# Editing an antibody Fv against rat receptor-type tyrosine-protein phosphatase C

The target was a fibronectin type-III domain of receptor-type tyrosine-protein phosphatase C from Rattus norvegicus.

Target sequence: RPGKVNGMKTSRASDNSINVTCNSPYEINGPEARYILEVKSGGSLVKTFNQSTCKFVVDNLYYSTDYEFLVYFYNGEYLGDPEIKPQSTSYNS

Starting Fv, with the heavy and light chains each numbered sequentially: VH: QVKLVESGGGVVQPGRSLRLSCEASGFTLSSYDMHWVRQAPGKGLEWVAVILSKGNLKYYADSVKGRFTISRDNSKNTVFMQMDSLRAEDTAVYYCHRGELKKDRYFDYWGQGTLVTVSS VL: DIQMTQSPSTLSASVGDRVTITCRASQFLLFKLAWYQQKPGKAPKLLIYKAKKLQSGVPSRFSGSGSETHFTLTISSLQPDDVATYYCQENVSIYRTFGQGTKVEIK

In silico complex, binder last:
Amino acid sequence: RPGKVNGMKTSRASDNSINVTCNSPYEINGPEARYILEVKSGGSLVKTFNQSTCKFVVDNLYYSTDYEFLVYFYNGEYLGDPEIKPQSTSYNS
Amino acid sequence: QVKLVESGGGVVQPGRSLRLSCEASGFTLSSYDMHWVRQAPGKGLEWVAVILSKGNLKYYADSVKGRFTISRDNSKNTVFMQMDSLRAEDTAVYYCHRGELKKDRYFDYWGQGTLVTVSS
Amino acid sequence: DIQMTQSPSTLSASVGDRVTITCRASQFLLFKLAWYQQKPGKAPKLLIYKAKKLQSGVPSRFSGSGSETHFTLTISSLQPDDVATYYCQENVSIYRTFGQGTKVEIK
Repeated sequence: RPGKVNGMKTSRASDNSINVTCNSPYEINGPEARYILEVKSGGSLVKTFNQSTCKFVVDNLYYSTDYEFLVYFYNGEYLGDPEIKPQSTSYNS
Repeated sequence: QVKLVESGGGVVQPGRSLRLSCEASGFTLSSYDMHWVRQAPGKGLEWVAVILSKGNLKYYADSVKGRFTISRDNSKNTVFMQMDSLRAEDTAVYYCHRGELKKDRYFDYWGQGTLVTVSS
Repeated sequence: DIQMTQSPSTLSASVGDRVTITCRASQFLLFKLAWYQQKPGKAPKLLIYKAKKLQSGVPSRFSGSGSETHFTLTISSLQPDDVATYYCQENVSIYRTFGQGTKVEIK
């Protein structure tokens, strides 16, 4: 199984969009490298992304809303445990 | 005992409005996301809308966006769906649904459905 | 937006046959797929969640497989009580999109 991603960060890109970045885990243990991002609000899954690089721009979010961002590493066979970061959006200015 | 009871269905002309209700018992409505799912006669299931337990966030299927509004009144333990600008293709049985995974168990509850017929 | 494609649309089989229904997703689901059974005039009933987990009270002849985008529901020995329409549903997005359905009939 691959490890957790490293260096995960979230930041506001705009009032209703959020950047998510990370680095590969120390242990990949498989032939592929893909990053899965889940975006949750209040425990409910809102959006999902699947990319080869850990650099996500999550747009069209509700304003003034708390979100959780979960990044998993998929090594082509197994999905690792997620790294989790909260991030909220700002009010509509 | 968890129970969901839909009401408010009926026969209406195109362009008119209806309001559906889903009365919940056996659980506190404010703690759960609540969904509407519909099924046209002889057709498959179609997810329609959700209202989230937290933040009152709402999401809609593209087919109803701008015409339907989901809401809830926690004091009445009731979910509503206001359906405006009804079309013939909205004819369906409408189900209220609570479904979530909690502690590796899935909790699945459906009402009996209420029929909406849109015809002239 | 996630598209869910079921096949076949209709399936006829004899009592005792092994029946397999497939569901393909346009996106990676991470095992978050449910199977429902619906009999005429009734609300759907959950059979399988997390692609492979059998819901309480569901006969063991039902099983699920898949993890990413290709999923199957198998009935190991078809019984008359299994005549119904079956739906897959993705549980990765807020939209919880259903497949088109597969009607299972006895020959």

Nothing here was measured at the bench; the structures and binding effects were all computational predictions.

## Light N91D

Light N91, in CDR-L3, only grazed target L45, and the edit turned its amide into a carboxylate. The variant ranked lower than the starting design, which remained the template. It could not be placed reliably on the target, and so faint an original contact offered no clear explanation.

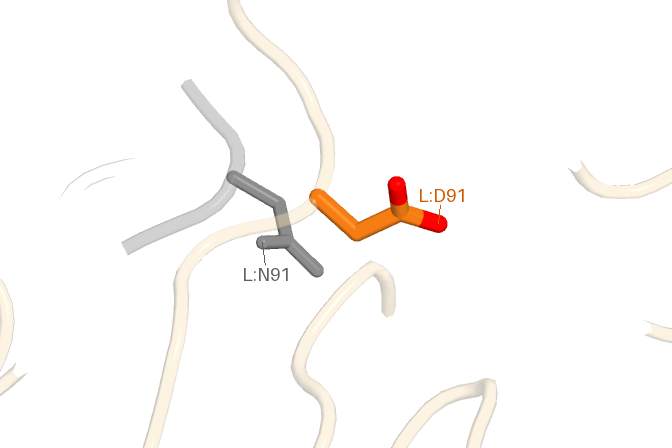
Light N91D, with the old side chain in gray and the new in orange; target residues, blue in the close-ups, were too distant to be drawn here. In every panel, a dashed line is a polar contact in that particular model; the description keeps to bonds found in a majority of the models.

## Light L30E

In CDR-L1, light L30 rested against target L79, a loop residue. With glutamate in its place, the Fv was predicted to bind much more weakly, and the edit was dropped. No dependable binding geometry emerged. The likely cost was that of putting a charged, strongly hydrated group into a contact between two leucines.

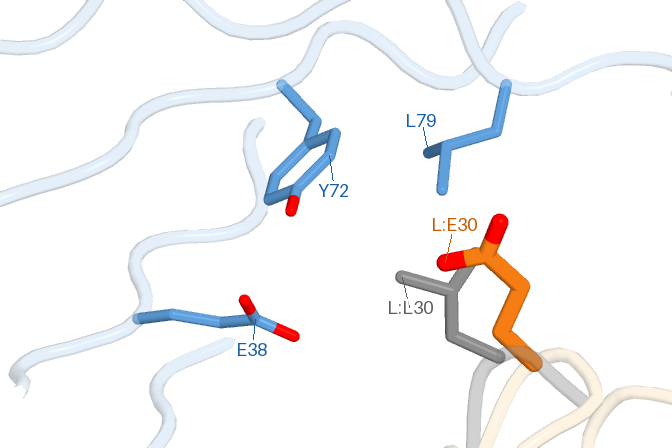
Light L30E, overlaid on the template's pose, with target E38, Y72 and L79.

## Heavy L57S and light I94Y

This variant shrank heavy L57, which lay against target Y62 from CDR-H2, and enlarged light I94, which met target V46 from CDR-L3. The calculation strongly disfavored the pair, so the template stood. The model gave no trustworthy pose. Serine may have given up useful hydrophobic surface, or tyrosine may have crowded the target strand at V46, but the two effects could not be separated.

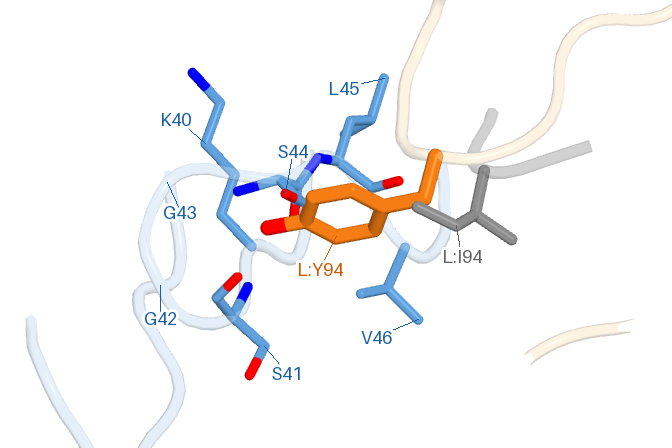
Light I94Y, overlaid on the template's pose, with the target stretch from K40 to V46.

## Heavy Y59L and light I94V

Heavy Y59 in CDR-H2 touched both V46 and Y62 of the target, sharing V46 with light I94. Replacing the two with smaller aliphatic residues was expected to hurt binding badly, and neither edit was kept. The new contacts could not be read with confidence. Losing a ring that spanned two target residues was a plausible cause, although the valine may also have contributed.

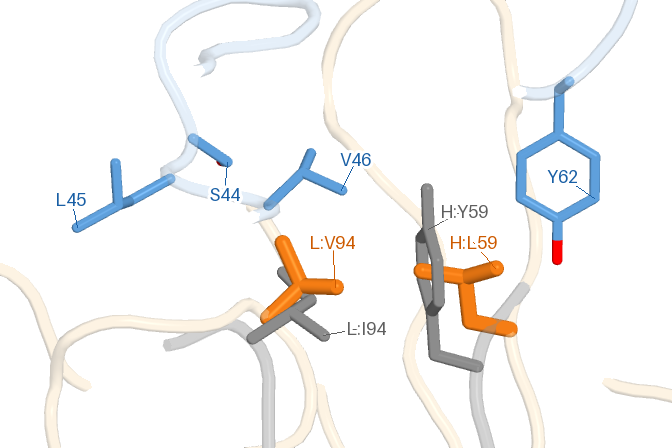
Heavy Y59L and light I94V beside target S44, L45, V46 and Y62.

## Light F28V

The ring of light F28, in CDR-L1, lay against target strand residues I36 and Y74. The valine variant ranked far lower and was set aside. Its position on the target was uncertain, but a short, branched side chain probably could not cover the surface that phenylalanine had reached. Hydrophobicity alone seemed insufficient here.

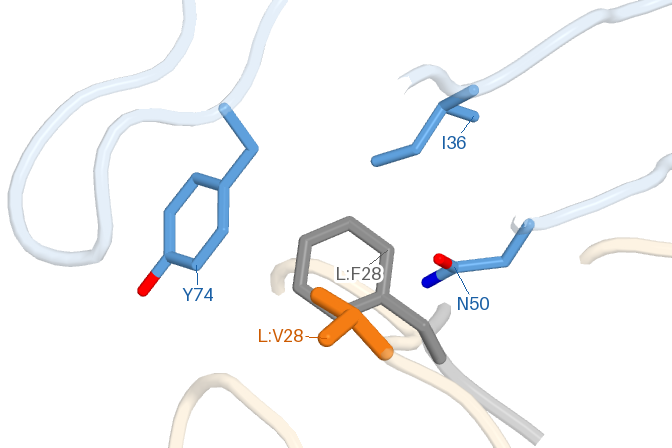
Light F28V with target I36, N50 and Y74.

## Heavy D33H

Histidine replaced heavy D33, a CDR-H1 residue hydrogen-bonded to target S44. The edit was predicted to destabilize the complex severely, and aspartate stayed. The calculation did not settle on a bound arrangement. A compact carboxylate makes a good partner for serine, and the bulkier, mostly neutral imidazole presumably matched neither its geometry nor its charge.

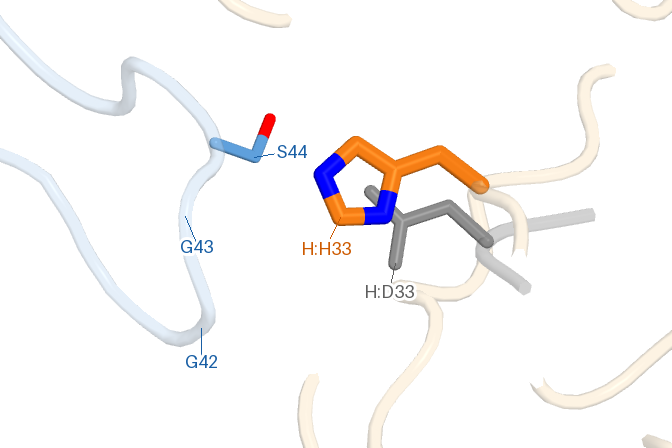
Heavy D33H near target G42, G43 and S44.

## Light V92F and light S93D

Two neighbors in CDR-L3 changed together. Light V92 had made a backbone hydrogen bond to target T48, while light S93 just brushed target L45. The variant was predicted to bind more tightly and became the template.

Light F92 kept the hydrogen bond and added packing against target T48, and light D93 made glancing contact with target V46 and K47. In CDR-L1, light L30 took over the contact with target I36 from light F28. The larger ring may have helped by covering more of the strand, and the aspartate may have benefited from the nearby lysine, but neither edit was tested alone.

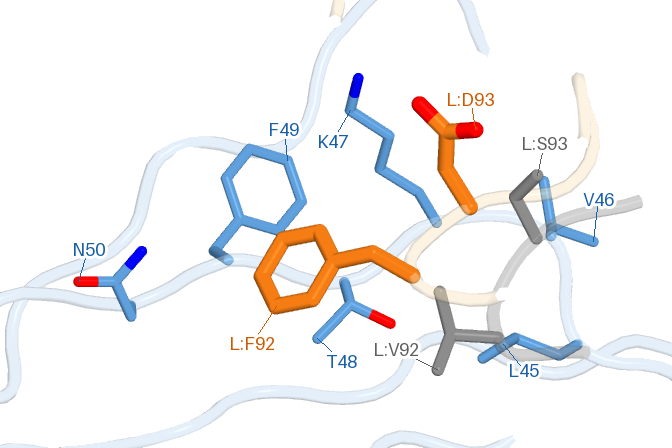
Light V92F and S93D along the target strand from L45 to N50.

## Heavy L57F

In the new template, heavy L57 nestled against target loop residues Y62 and T65. Phenylalanine there was strongly disfavored by the calculation, so leucine was retained. The ring still touched both residues, and the contacts therefore did not explain the loss. A larger, flatter side chain may simply have fitted the space less comfortably.

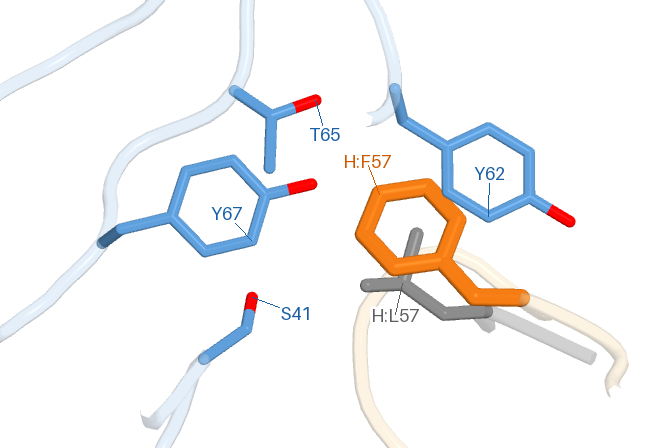
Heavy L57F among target S41, Y62, T65 and Y67.

## Light I94A

Light I94, whose side chain leaned on target V46, was cut back to alanine. This edit was expected to help binding and was carried into the template.

In place of the packing contact, light A94 formed a hydrogen bond from its own main chain to that of target V46. Removing the branched side chain probably let CDR-L3 approach the strand closely enough for the backbones to pair. The earlier tyrosine and valine would both have left more bulk there, though each had come with a heavy-chain edit that obscured its effect.

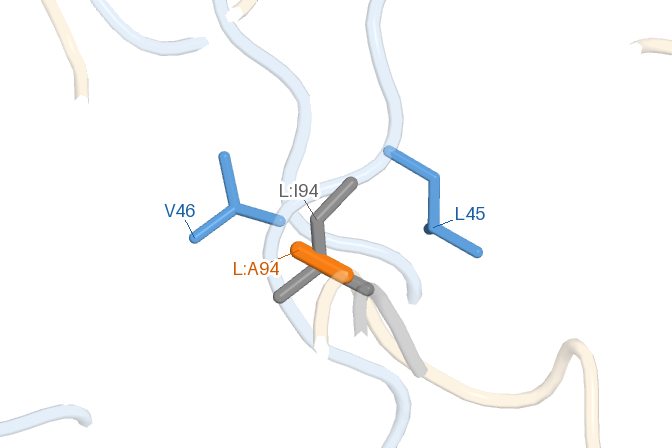
Light I94A next to target L45 and V46.

## Heavy D33K and light F92D

One edit reversed the charge of heavy D33, the hydrogen-bond partner of target S44. The other put aspartate at light F92, which held target T48 through both packing and backbone hydrogen bonding. Together they ranked far lower than the template and were discarded. There was no reliable model of the complex. Either edit could have been responsible, since lysine's side chain cannot accept a hydrogen bond as a carboxylate does, and aspartate lacks the ring's nonpolar surface.

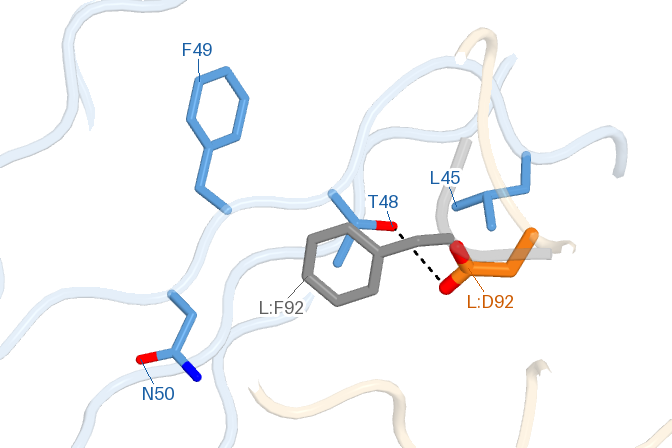
Light F92D with target L45, T48, F49 and N50.

## Heavy G55Y

Heavy G55 sat in CDR-H2 without any persistent contact with the target. Tyrosine at this position was predicted to stabilize the complex, and the variant took over as the template.

The new ring lay against target S41 and G42, where a strand runs into a loop, and heavy S53 gained a backbone hydrogen bond to target S44. The tyrosine seemed to fill unused space over these small target residues. Replacing a flexible glycine may also have steadied CDR-H2.

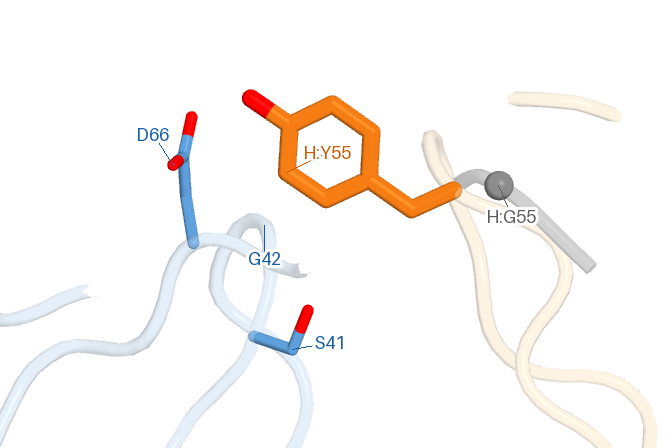
Heavy G55Y with target S41, G42 and D66.

## Heavy L57I

Heavy L57 by now touched target Y62, T65 and Y67. Isoleucine, of the same size but branched closer to the backbone, was predicted to bind more weakly and was not adopted.

Of those partners, heavy I57 kept only Y62. Heavy Y55 left target S41 and G42 to pack against T65 and D66, hydrogen-bonding to the latter, and heavy S53 lost its backbone bond to target S44. The altered branching apparently rearranged the loop's contacts, and the new ones did not make up for the old.

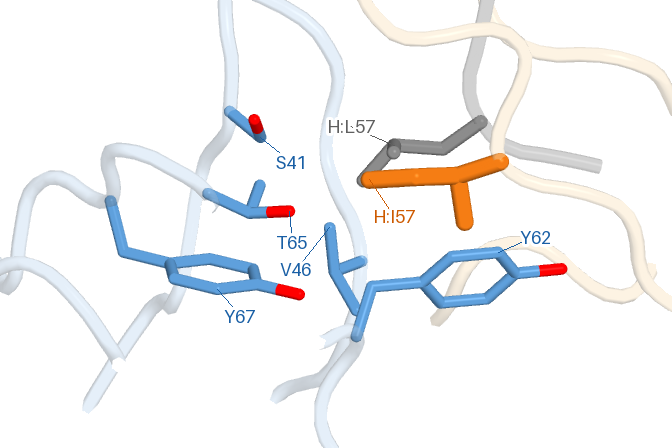
Heavy L57I with target S41, V46, Y62, T65 and Y67.

## Light N91D on the updated template

Aspartate was tried again at light N91, which still made only marginal contact with target L45. This time the variant ranked about level with the template, which was left unchanged. Light D91 skimmed target L45 as the asparagine had, while light L30 lost its contact with target I36. The earlier penalty thus seemed to depend on context, perhaps on the neighboring CDR-L3 residues that had since changed.

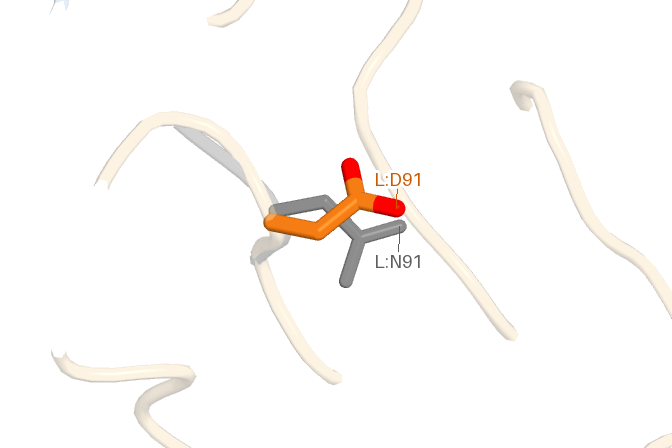
Light N91D, with no target residue near enough to be drawn.

## Heavy E100Y

Heavy E100 in CDR-H3 had no consistent partner on the target. Exchanging it for tyrosine made essentially no difference to predicted binding, and the template kept glutamate. The tyrosine found no lasting contact either, which suggested that an added ring was of little use without target surface to rest on.

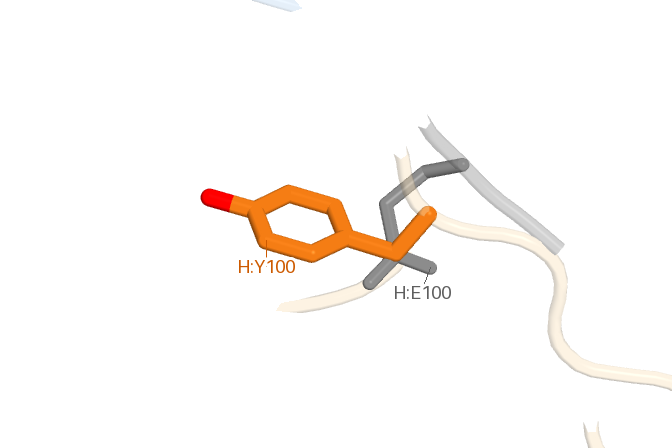
Heavy E100Y, with no target residue within drawing range.

## Heavy D33T

Threonine put a small, neutral, polar side chain at heavy D33, which was still hydrogen-bonded to target S44. The calculation disfavored it, and the template was retained.

Heavy T33 also bonded to target S44, but heavy S53 lost its backbone bond to that serine, and heavy Y55 no longer touched target S41. Preserving the direct hydrogen bond was evidently not enough. Aspartate may also have helped hold this part of the target in register with CDR-H2.

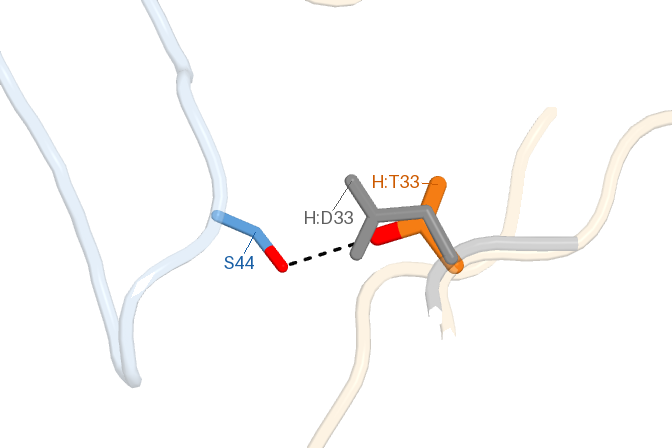
Heavy D33T beside target S44.

## The design with heavy G55Y and light V92F, S93D and I94A

The best design carried these four edits and ranked far higher than the starting Fv, with a confidently predicted interface.

Final sequence: VH: QVKLVESGGGVVQPGRSLRLSCEASGFTLSSYDMHWVRQAPGKGLEWVAVILSKYNLKYYADSVKGRFTISRDNSKNTVFMQMDSLRAEDTAVYYCHRGELKKDRYFDYWGQGTLVTVSS VL: DIQMTQSPSTLSASVGDRVTITCRASQFLLFKLAWYQQKPGKAPKLLIYKAKKLQSGVPSRFSGSGSETHFTLTISSLQPDDVATYYCQENFDAYRTFGQGTKVEIK

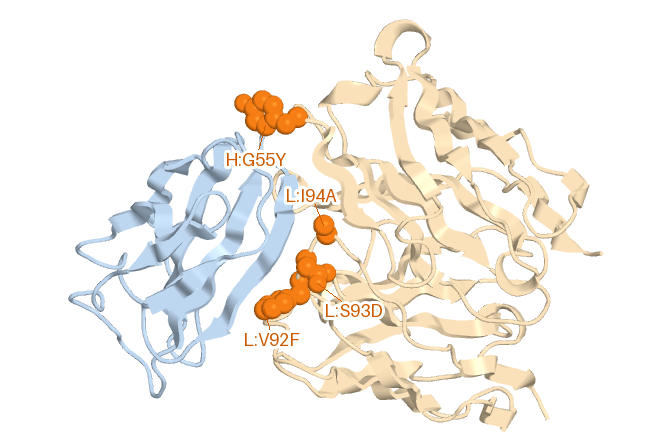
The whole final complex, with the target in pale blue, the binder in pale orange and the side chains that differ from the start as orange spheres.

## What the predictions favored against this target

The modelled interface centered on the target strand from S44 to T48. CDR-L3 paired with its backbone, light A94 at V46 and light F92 at T48. The predictions favored a small side chain at light 94, and phenylalanine at light 92 together with aspartate at light 93.

On the heavy chain, aspartate at 33 was the preferred partner for target S44, ahead of threonine and far ahead of histidine. Tyrosine at heavy 55 was favored, covering target S41 and G42. Heavy 57 did best as leucine against target Y62, T65 and Y67, where even other hydrophobic shapes were expected to hurt. Heavy Y59 bridged target V46 and Y62 and looked worth preserving, though it was changed only as part of a pair.

In CDR-L1, the calculation preferred an aromatic ring at light 28, finally against target N50 and Y74, and a nonpolar side chain at light 30, against target I36, Y74 and L79. Light K32 formed a salt bridge with target E38 in both the starting and final models, but was never edited.

The predictions argued against putting an acid at light 30, shrinking light 28, reshaping heavy 57 or giving up the carboxylate at heavy 33. The edits tried at light 91 and heavy 100, which scarcely engaged the target, brought no predicted gain.